Designing a nanobody against an AlpA family phage regulatory protein

How does a flexible loop grip a surface that mixes charged side chains, aromatic rings and exposed backbone? Polar groups give up water when buried and need new partners, while nonpolar groups need a matching shape. That is the problem posed by this site on an AlpA family phage regulatory protein from Alphaproteobacteria. All structures and binding outcomes here come from computation, and none has been measured.

Target sequence: MTQQTPITETAVLSDILNELRLQNSQRSDLWDSGDIAHFFKMSKSHVYGRILCKKDFPRPVVIPTTETGGAKRWYAKEVKDWVKKFRKVA

Starting nanobody: QVQLVESGGGLVQPGGSLRLSCAASGFTFSRLDMNWYRQVPGQGLEWVTSINIDGTTDYADSVKGRFTVSRDNPKSTVSLQMNSLKPEDTGVYYCMAEDPYDDDWLHWGQGTQVTVSS

A model of the two together, with the target as the first chain:
């Protein structure tokens, strides 16, 4: 954030919009912890305690929701790609 | 009401040091992961470092070995020691607090200016 001008919010929004345009052709979405929990078939509590805390788990993007507040979201493609590394490779 | 106030910014010569501080109020500080971000002129917002509730730290490659983050839970502060400063480190530094168990809860401070120039 800046003094009163939300240049930081504008830059984050621009990056998110660009990523959404790229993902639209791949039908990828932004996920919250509930979406991640659904994907792993785990509770949200387990996702917070066992998945999101892992050092190699994809870093979230921050979505501005108020002047000084925001929310974390994850690119679904990155979460899916992270899971692929646990399968046995041929 | 959560409030994050950064301080300690200023003008420093290349190779110099600064120590930034972020004072938090309005929430239980020990339950928050704390972060530093910066907005460098001509670039977007860049993550700099994090210190989690368990004290685990992580750093962007561009600052590893030069910057050290620390937290003082009794005083509700997070600090960033910046050594060997370069002109590329010039920017507005923002403190950000997030709840590791609530992806809809995070807050930014208002920022402090750091200028590294001769």
């Amino acid at each position: 954030m800046t003094q009163q001008t939300p240049i930081t919010e504008t830059a984050v929004l621009s990056d998110i919009l660009n990523e959404l345009r790229l993902q639209n052709s791949q039908r990828s979405d932004l996920w919250d912890s509930g979406d991640i929990a659904h994907f792993f078939k785990m509770s949200k509590s387990h996702v917070y305690g066992r998945i999101l805390c892992k050092k190699d788990f994809p870093r979230p993007v921050v979505i501005p929701t108020t002047e000084t507040g925001g929310a974390k979201r994850w690119y679904a493609k990155e979460v899916k790609d992270w899971v692929k590394k646990f399968r046995k490779v041929a | 009401q959560v409030q994050l106030v950064e301080s300690g910014g200023g003008l420093v010569q290349p190779g110099g040091s600064l120590r930034l501080s972020c004072a938090a109020s309005g929430f239980t500080f020990s339950r928050l992961d704390m972060n530093w971000y910066r907005q460098v002129p001509g670039q977007g917002l860049e993550w700099v470092t994090s210190i989690n509730i368990d004290g685990t730290t992580d750093y962007a490659d561009s600052v590893k070995g030069r910057f050290t983050v620390s937290r003082d839970n009794p005083k509700s502060t997070v600090s960033l020691q910046m050594n060997s400063l370069k002109p590329e480190d010039t920017g507005v530094y923002y403190c950000m607090a997030e709840d590791p168990y609530d992806d809809d809860w995070l807050h930014w401070g208002q920022g402090t200016q750091v200028t590294v120039s001769s």

Residues are numbered sequentially along each chain, without an antibody numbering scheme. The site includes the target's helical residues S33 and Y48, its strand residues V62 and G69 to R73, and loop residues such as D32 and W74. The starting binder meets it mainly through CDR3, flanked by framework W47 on target R59 and framework W108 on target T68. Mutations always refer to the binder, and each candidate is compared with the incumbent, the best design so far.

Candidate 1. T56R changes a CDR2 residue with no lasting target contact, and L106V shortens a CDR3 leucine that lies against target V62, G70 and A71. Predicted affinity increases, and both mutations are carried forward. R56 finds no steady partner. V106 keeps the leucine's backbone hydrogen bond to target G70 and now rests on V62, G70 and K72. A compact, beta-branched residue may suit this strand, although the arginine's share cannot be separated.

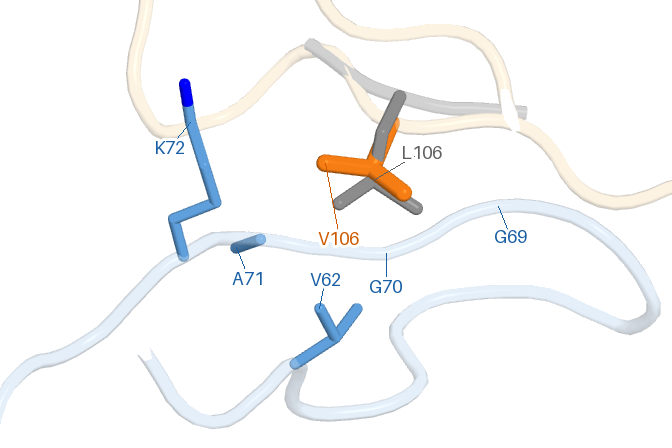
L106V beside target V62 and G69 to K72, with the old side chain gray, the new one orange and target residues blue. In every panel, a dashed line is a polar contact in that particular model; the description keeps to bonds found in a majority of the models.

Candidate 2. Y101R and D103S both fall in CDR3. Y101 leans on target Y48, while D103 hydrogen-bonds to target S33 and Y48 and lies against W74. There is a large decrease in predicted affinity. R101 only grazes target K44, and S103 keeps bonds to the backbone of target S33 and K72 but loses those to the S33 and Y48 side chains. Losing both the ring and the carboxylate probably loosens the hold on Y48.

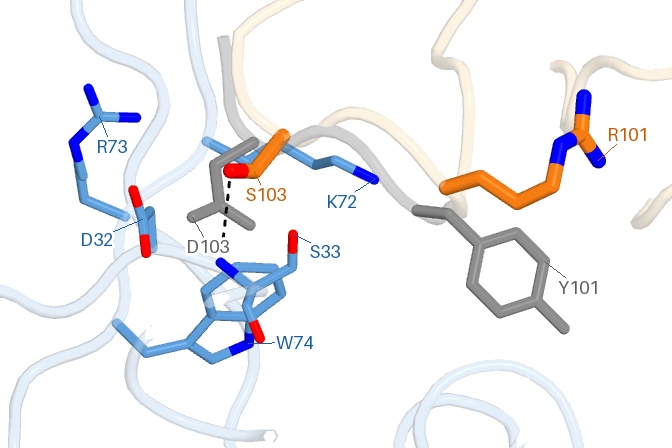
D103S and Y101R with target D32, S33, K72, R73 and W74.

Candidate 3. E98I replaces the CDR3 glutamate that forms a salt bridge with target K72, and Y101L replaces the ring on target Y48. Predicted affinity decreases sharply. No reliable binding arrangement emerges, so new contacts cannot be described. Isoleucine cannot balance the lysine's charge, which is a plausible cause, but the missing tyrosine may matter too.

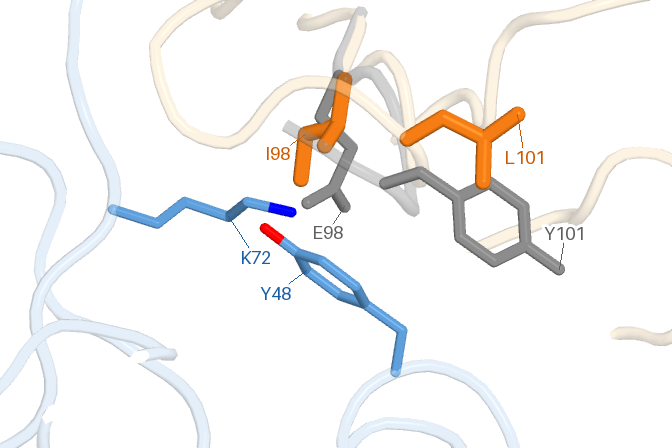
E98I and Y101L with target Y48 and K72.

Candidate 4. P100G, D103G and V106I alter a CDR3 proline that brushes target Y48 and K72, the aspartate bonded to S33 and Y48, and the valine on the target strand. Predicted affinity decreases greatly, and the binder cannot be placed with confidence. The glycines remove a conformational restraint and a hydrogen-bonding side chain together, which may leave the loop too floppy and poorly anchored.

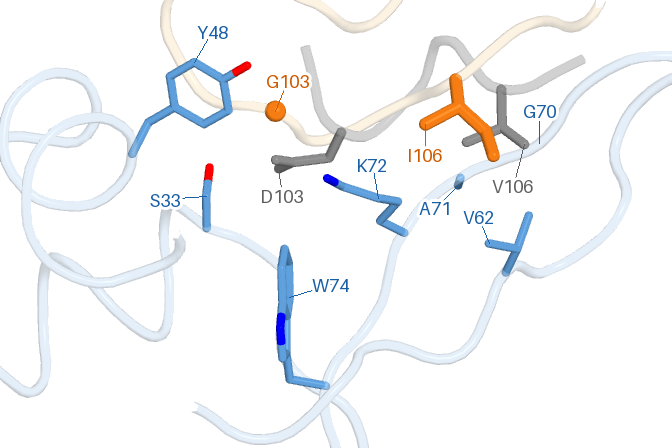
D103G and V106I with target S33, Y48, V62, G70 to K72 and W74.

Candidate 5. D102Q changes a CDR3 aspartate at the fringe of target Y48 and K72, while V106L restores leucine where valine touches target V62, G70 and K72. The result is a steep decrease in predicted affinity. Q102 gains a backbone hydrogen bond to target K72, and L106 resumes its original contacts. Binder E98 no longer packs against that lysine, but these modest shifts do not explain so large a loss.

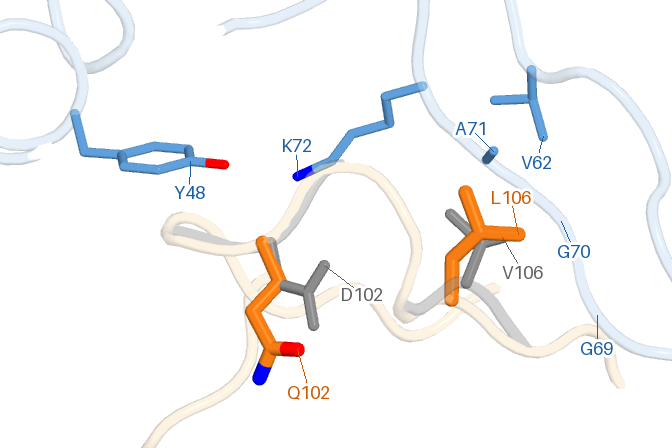
V106L and D102Q with target Y48, V62 and G69 to K72.

Candidate 6. P100L and Y101N replace the lightly touching proline and the tyrosine that both rests on and hydrogen-bonds to target Y48. Predicted affinity decreases. L100 takes over the packing and the backbone hydrogen bond with Y48, while N101 has no persistent contact. Handing these interactions to a neighbor apparently fails to make up for the lost ring or the proline's rigidity.

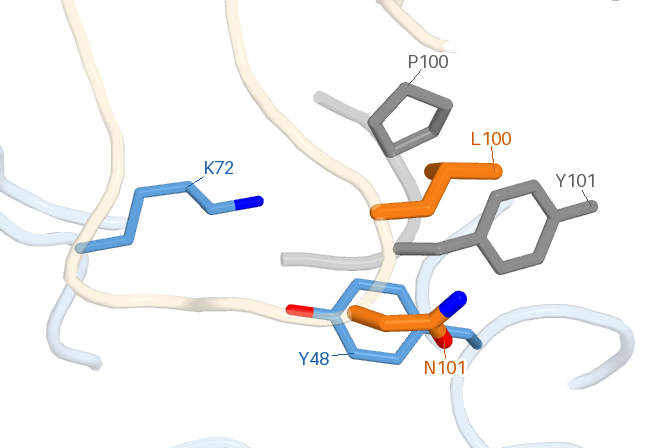
Y101N and P100L with target Y48 and K72.

Candidate 7. R31K in CDR1 and R56N in CDR2 change residues that make no steady contact, and V106I enlarges the valine on target V62, G70 and K72. Here predicted affinity decreases. K31 and N56 stay clear of the target, and I106 adds contact with target A71. Binder D103 gains a salt bridge to target R73, while binder D99 loses its backbone hydrogen bond to K72. The contacts give no clear cause, and added ones evidently do not guarantee improvement.

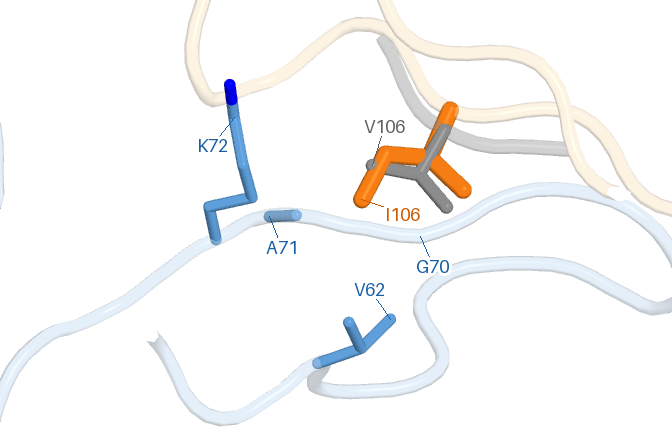
V106I with target V62, G70, A71 and K72.

Candidate 8. D58N neutralizes a CDR2 residue lying on target K55, E98D shortens the partner of target K72, and D103E lengthens the acid bonded to target S33 and Y48. Predicted affinity increases, making this the incumbent. N58 still touches K55, and D98 keeps the salt bridge. E103 retains its hydrogen bonds and adds packing against target D32 and K72, despite sharing a negative charge with D32. The adjusted lengths may seat the acids better, though no single mutation can be credited.

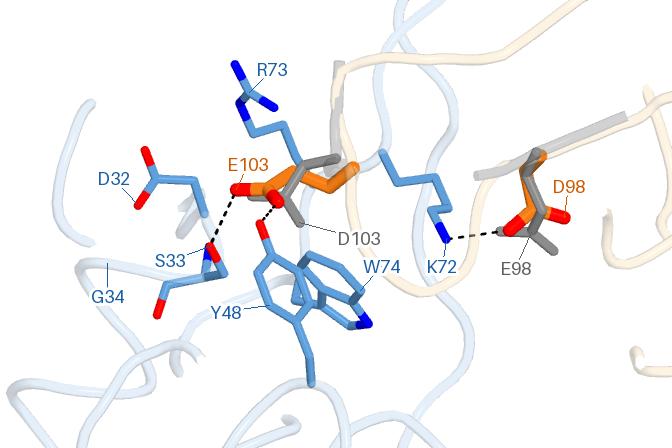
D103E and E98D with target D32, S33, G34, Y48, K72, R73 and W74.

Candidate 9. D98L replaces the acid paired with target K72, and V106G strips away the side chain covering target V62 and G70 to K72. Predicted affinity decreases by a wide margin, and the model settles on no dependable complex. Leucine offers the lysine no countercharge and glycine offers the strand little surface, so either loss could be responsible.

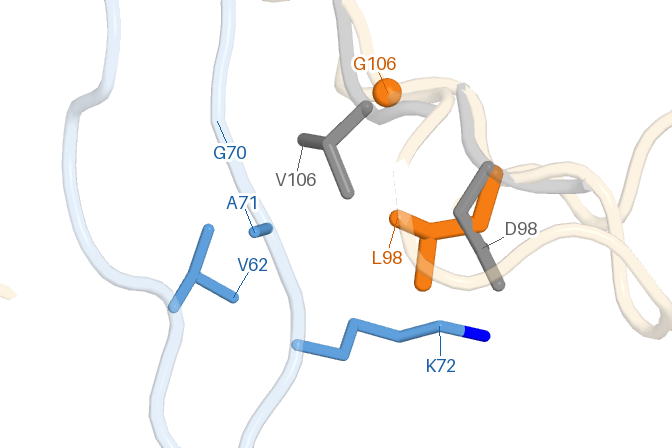
V106G and D98L with target V62, G70, A71 and K72.

Candidate 10. L32V in CDR1 and D54N in CDR2 change residues without stable target contacts, while D104N neutralizes a CDR3 aspartate salt-bridged to target R73. An increase in predicted affinity follows, and all three mutations join the incumbent. Binder V32 and N54 remain out of contact, and N104 hydrogen-bonds to R73. A neutral amide seems sufficient for this arginine. Dropping two negative charges might also ease repulsion within the binder or lower the cost of shedding water.

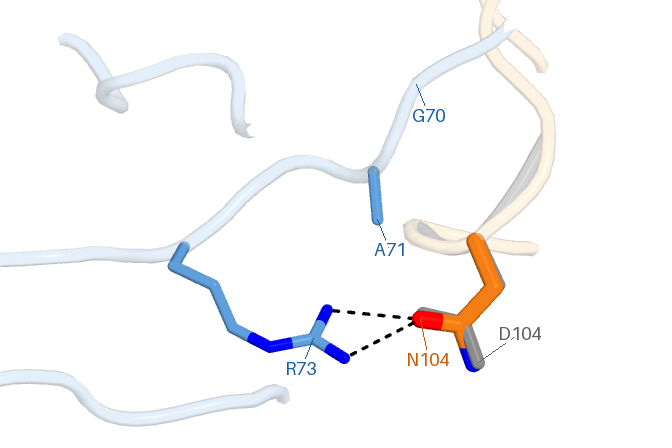
D104N with target G70, A71 and R73.

Candidate 11. D98Q puts an amide in place of the acid on target K72, and D102W puts a bulky ring where aspartate skims target Y48. Predicted affinity decreases heavily, with no trustworthy placement of the binder. Target K72 may need a full countercharge more than R73 does, although tryptophan could also disturb the loop.

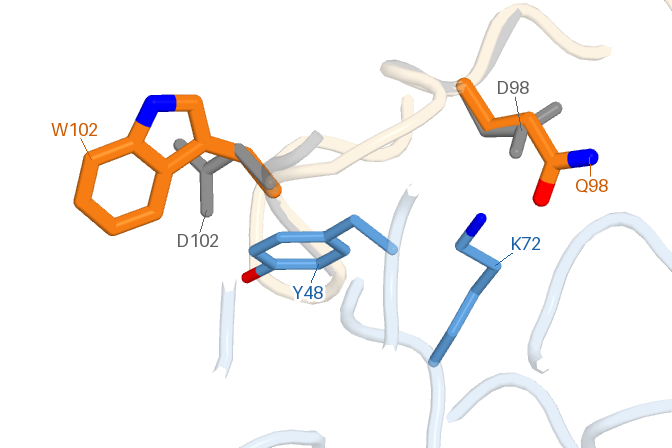
D102W and D98Q with target Y48 and K72.

Candidate 12. P100F, Y101E and D102N rewrite the stretch facing target Y48, where the tyrosine packs and its neighbors touch only lightly. The candidate shows a decrease in predicted affinity. F100 reaches target Y48, L52 and C53, E101 lies on Y48, and N102 stays peripheral. Binder N58 leaves target K55. The new hydrophobic contact may not repay the loss of the proline's restraint and the tyrosine's ring.

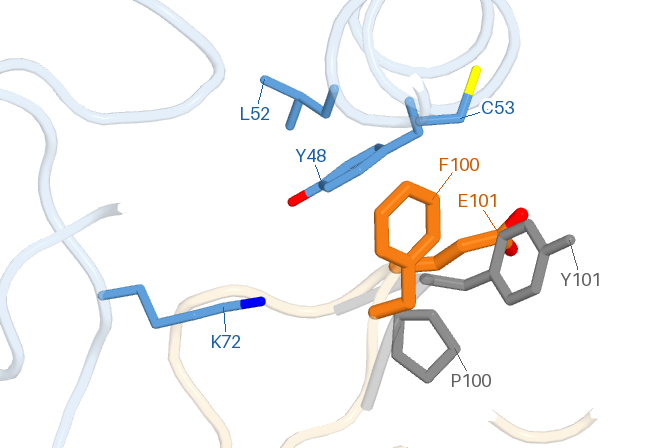
P100F and Y101E with target Y48, L52, C53 and K72.

Candidate 13. P100R and D102I exchange two residues that make only glancing contact near target Y48. Predicted affinity decreases drastically, and the position of the binder becomes uncertain. The original contacts are too slight to account for this. Proline and aspartate are both common in turns, so their job may be to shape the loop.

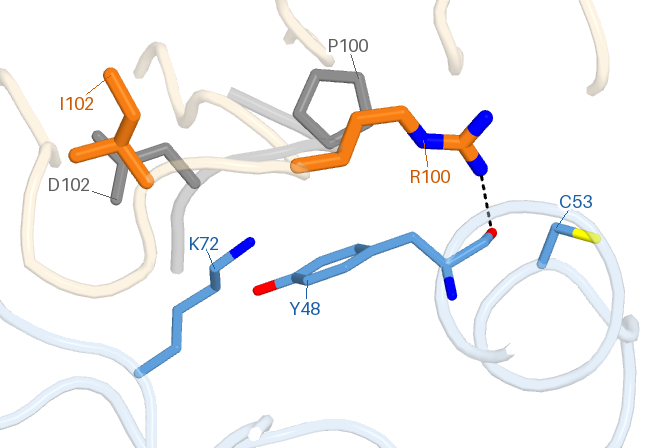
P100R and D102I with target Y48, C53 and K72.

Candidate 14. D98N, D99S and N104I change the salt-bridge partner of target K72, an adjacent aspartate that scarcely meets that lysine, and the amide bonded to target R73. Again predicted affinity decreases strongly, and no convincing complex forms in the model. Asparagine keeps the size of D98 without its charge, and isoleucine has no side-chain hydrogen bond to offer. Both basic target residues probably end up poorly satisfied.

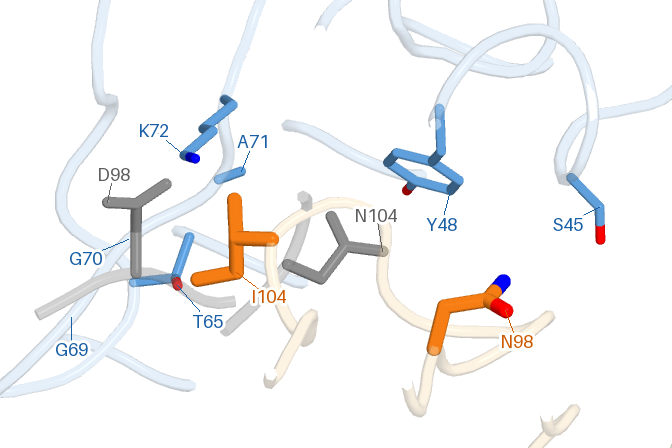
N104I and D98N with target S45, Y48, T65 and G69 to K72.

Candidate 15. P100T, D102M and W105R replace CDR3 residues that lightly touch the target, the first two near Y48 and the last at G70. The decrease in predicted affinity is large. The binder shifts, with T100 hydrogen-bonding to target S33 and K72, R105 bonding to T65, and M102 grazing K44. Binder W47 and N58 leave target R59 and K55. The altered loop seems to gain local bonds at the expense of the wider fit.

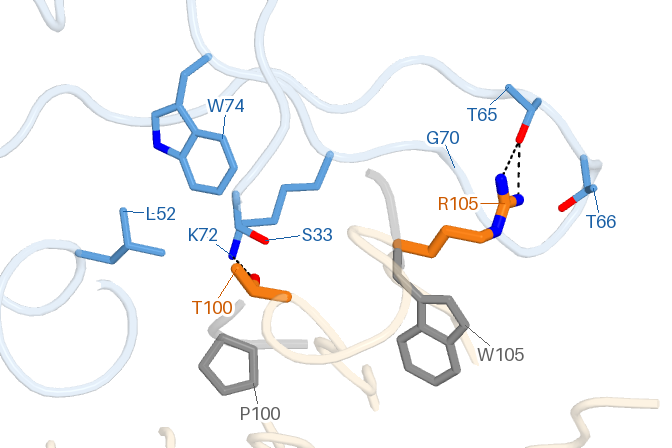
P100T and W105R with target S33, L52, T65, T66, G70, K72 and W74.

Candidate 16. Y101W enlarges the ring on target Y48, and N104F replaces the amide bonded to target R73. Predicted affinity decreases substantially. W101 covers target Y48 and G49, while F104 lies against target A71, which binder V106 no longer touches. The bond to R73 is gone, and the extra aromatic surface apparently cannot replace it, though the tryptophan may also fit poorly.

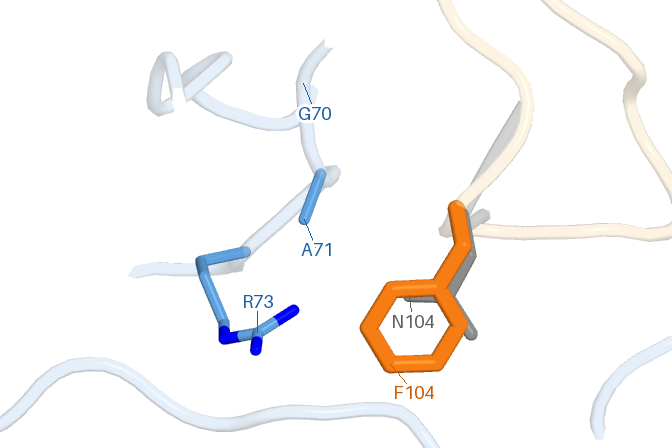
N104F with target G70, A71 and R73.

The best design is candidate 10, whose predicted affinity is far higher than that of the start and whose interface is modelled with confidence. It carries L32V, D54N, T56R, D58N, E98D, D103E, D104N and L106V.

Final nanobody: QVQLVESGGGLVQPGGSLRLSCAASGFTFSRVDMNWYRQVPGQGLEWVTSININGRTNYADSVKGRFTVSRDNPKSTVSLQMNSLKPEDTGVYYCMADDPYDENWVHWGQGTQVTVSS

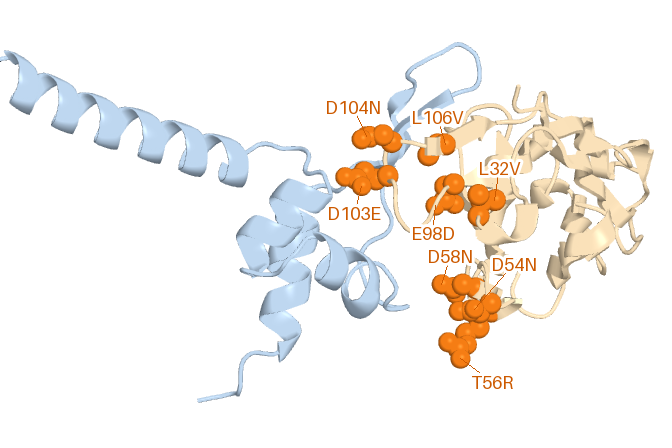
The final complex, with the target pale blue, the binder pale orange and the side chains that differ from the start as orange spheres.

What does this target want from a binder? Because mutations always come in groups, each positional preference is an inference. The predictions favor an acid at binder position 98 to pair with target K72, and another at 103 to hydrogen-bond with target S33 and Y48, with aspartate and glutamate respectively in the best combination. They favor tyrosine at 101 against target Y48, a polar partner such as asparagine at 104 for target R73, and a compact valine at 106, whose backbone pairs with target G70. Binder W47, N58 and W108 support the edges at target R59, K55 and T68.

The predictions argue against neutralizing position 98, shrinking 103, or making 104 hydrophobic. They also favor leaving P100 and D102 alone, since every candidate that changes either has lower predicted affinity, even though both residues make little contact. Avoid trading well-matched polar partners and a likely loop-shaping residue for extra bulk.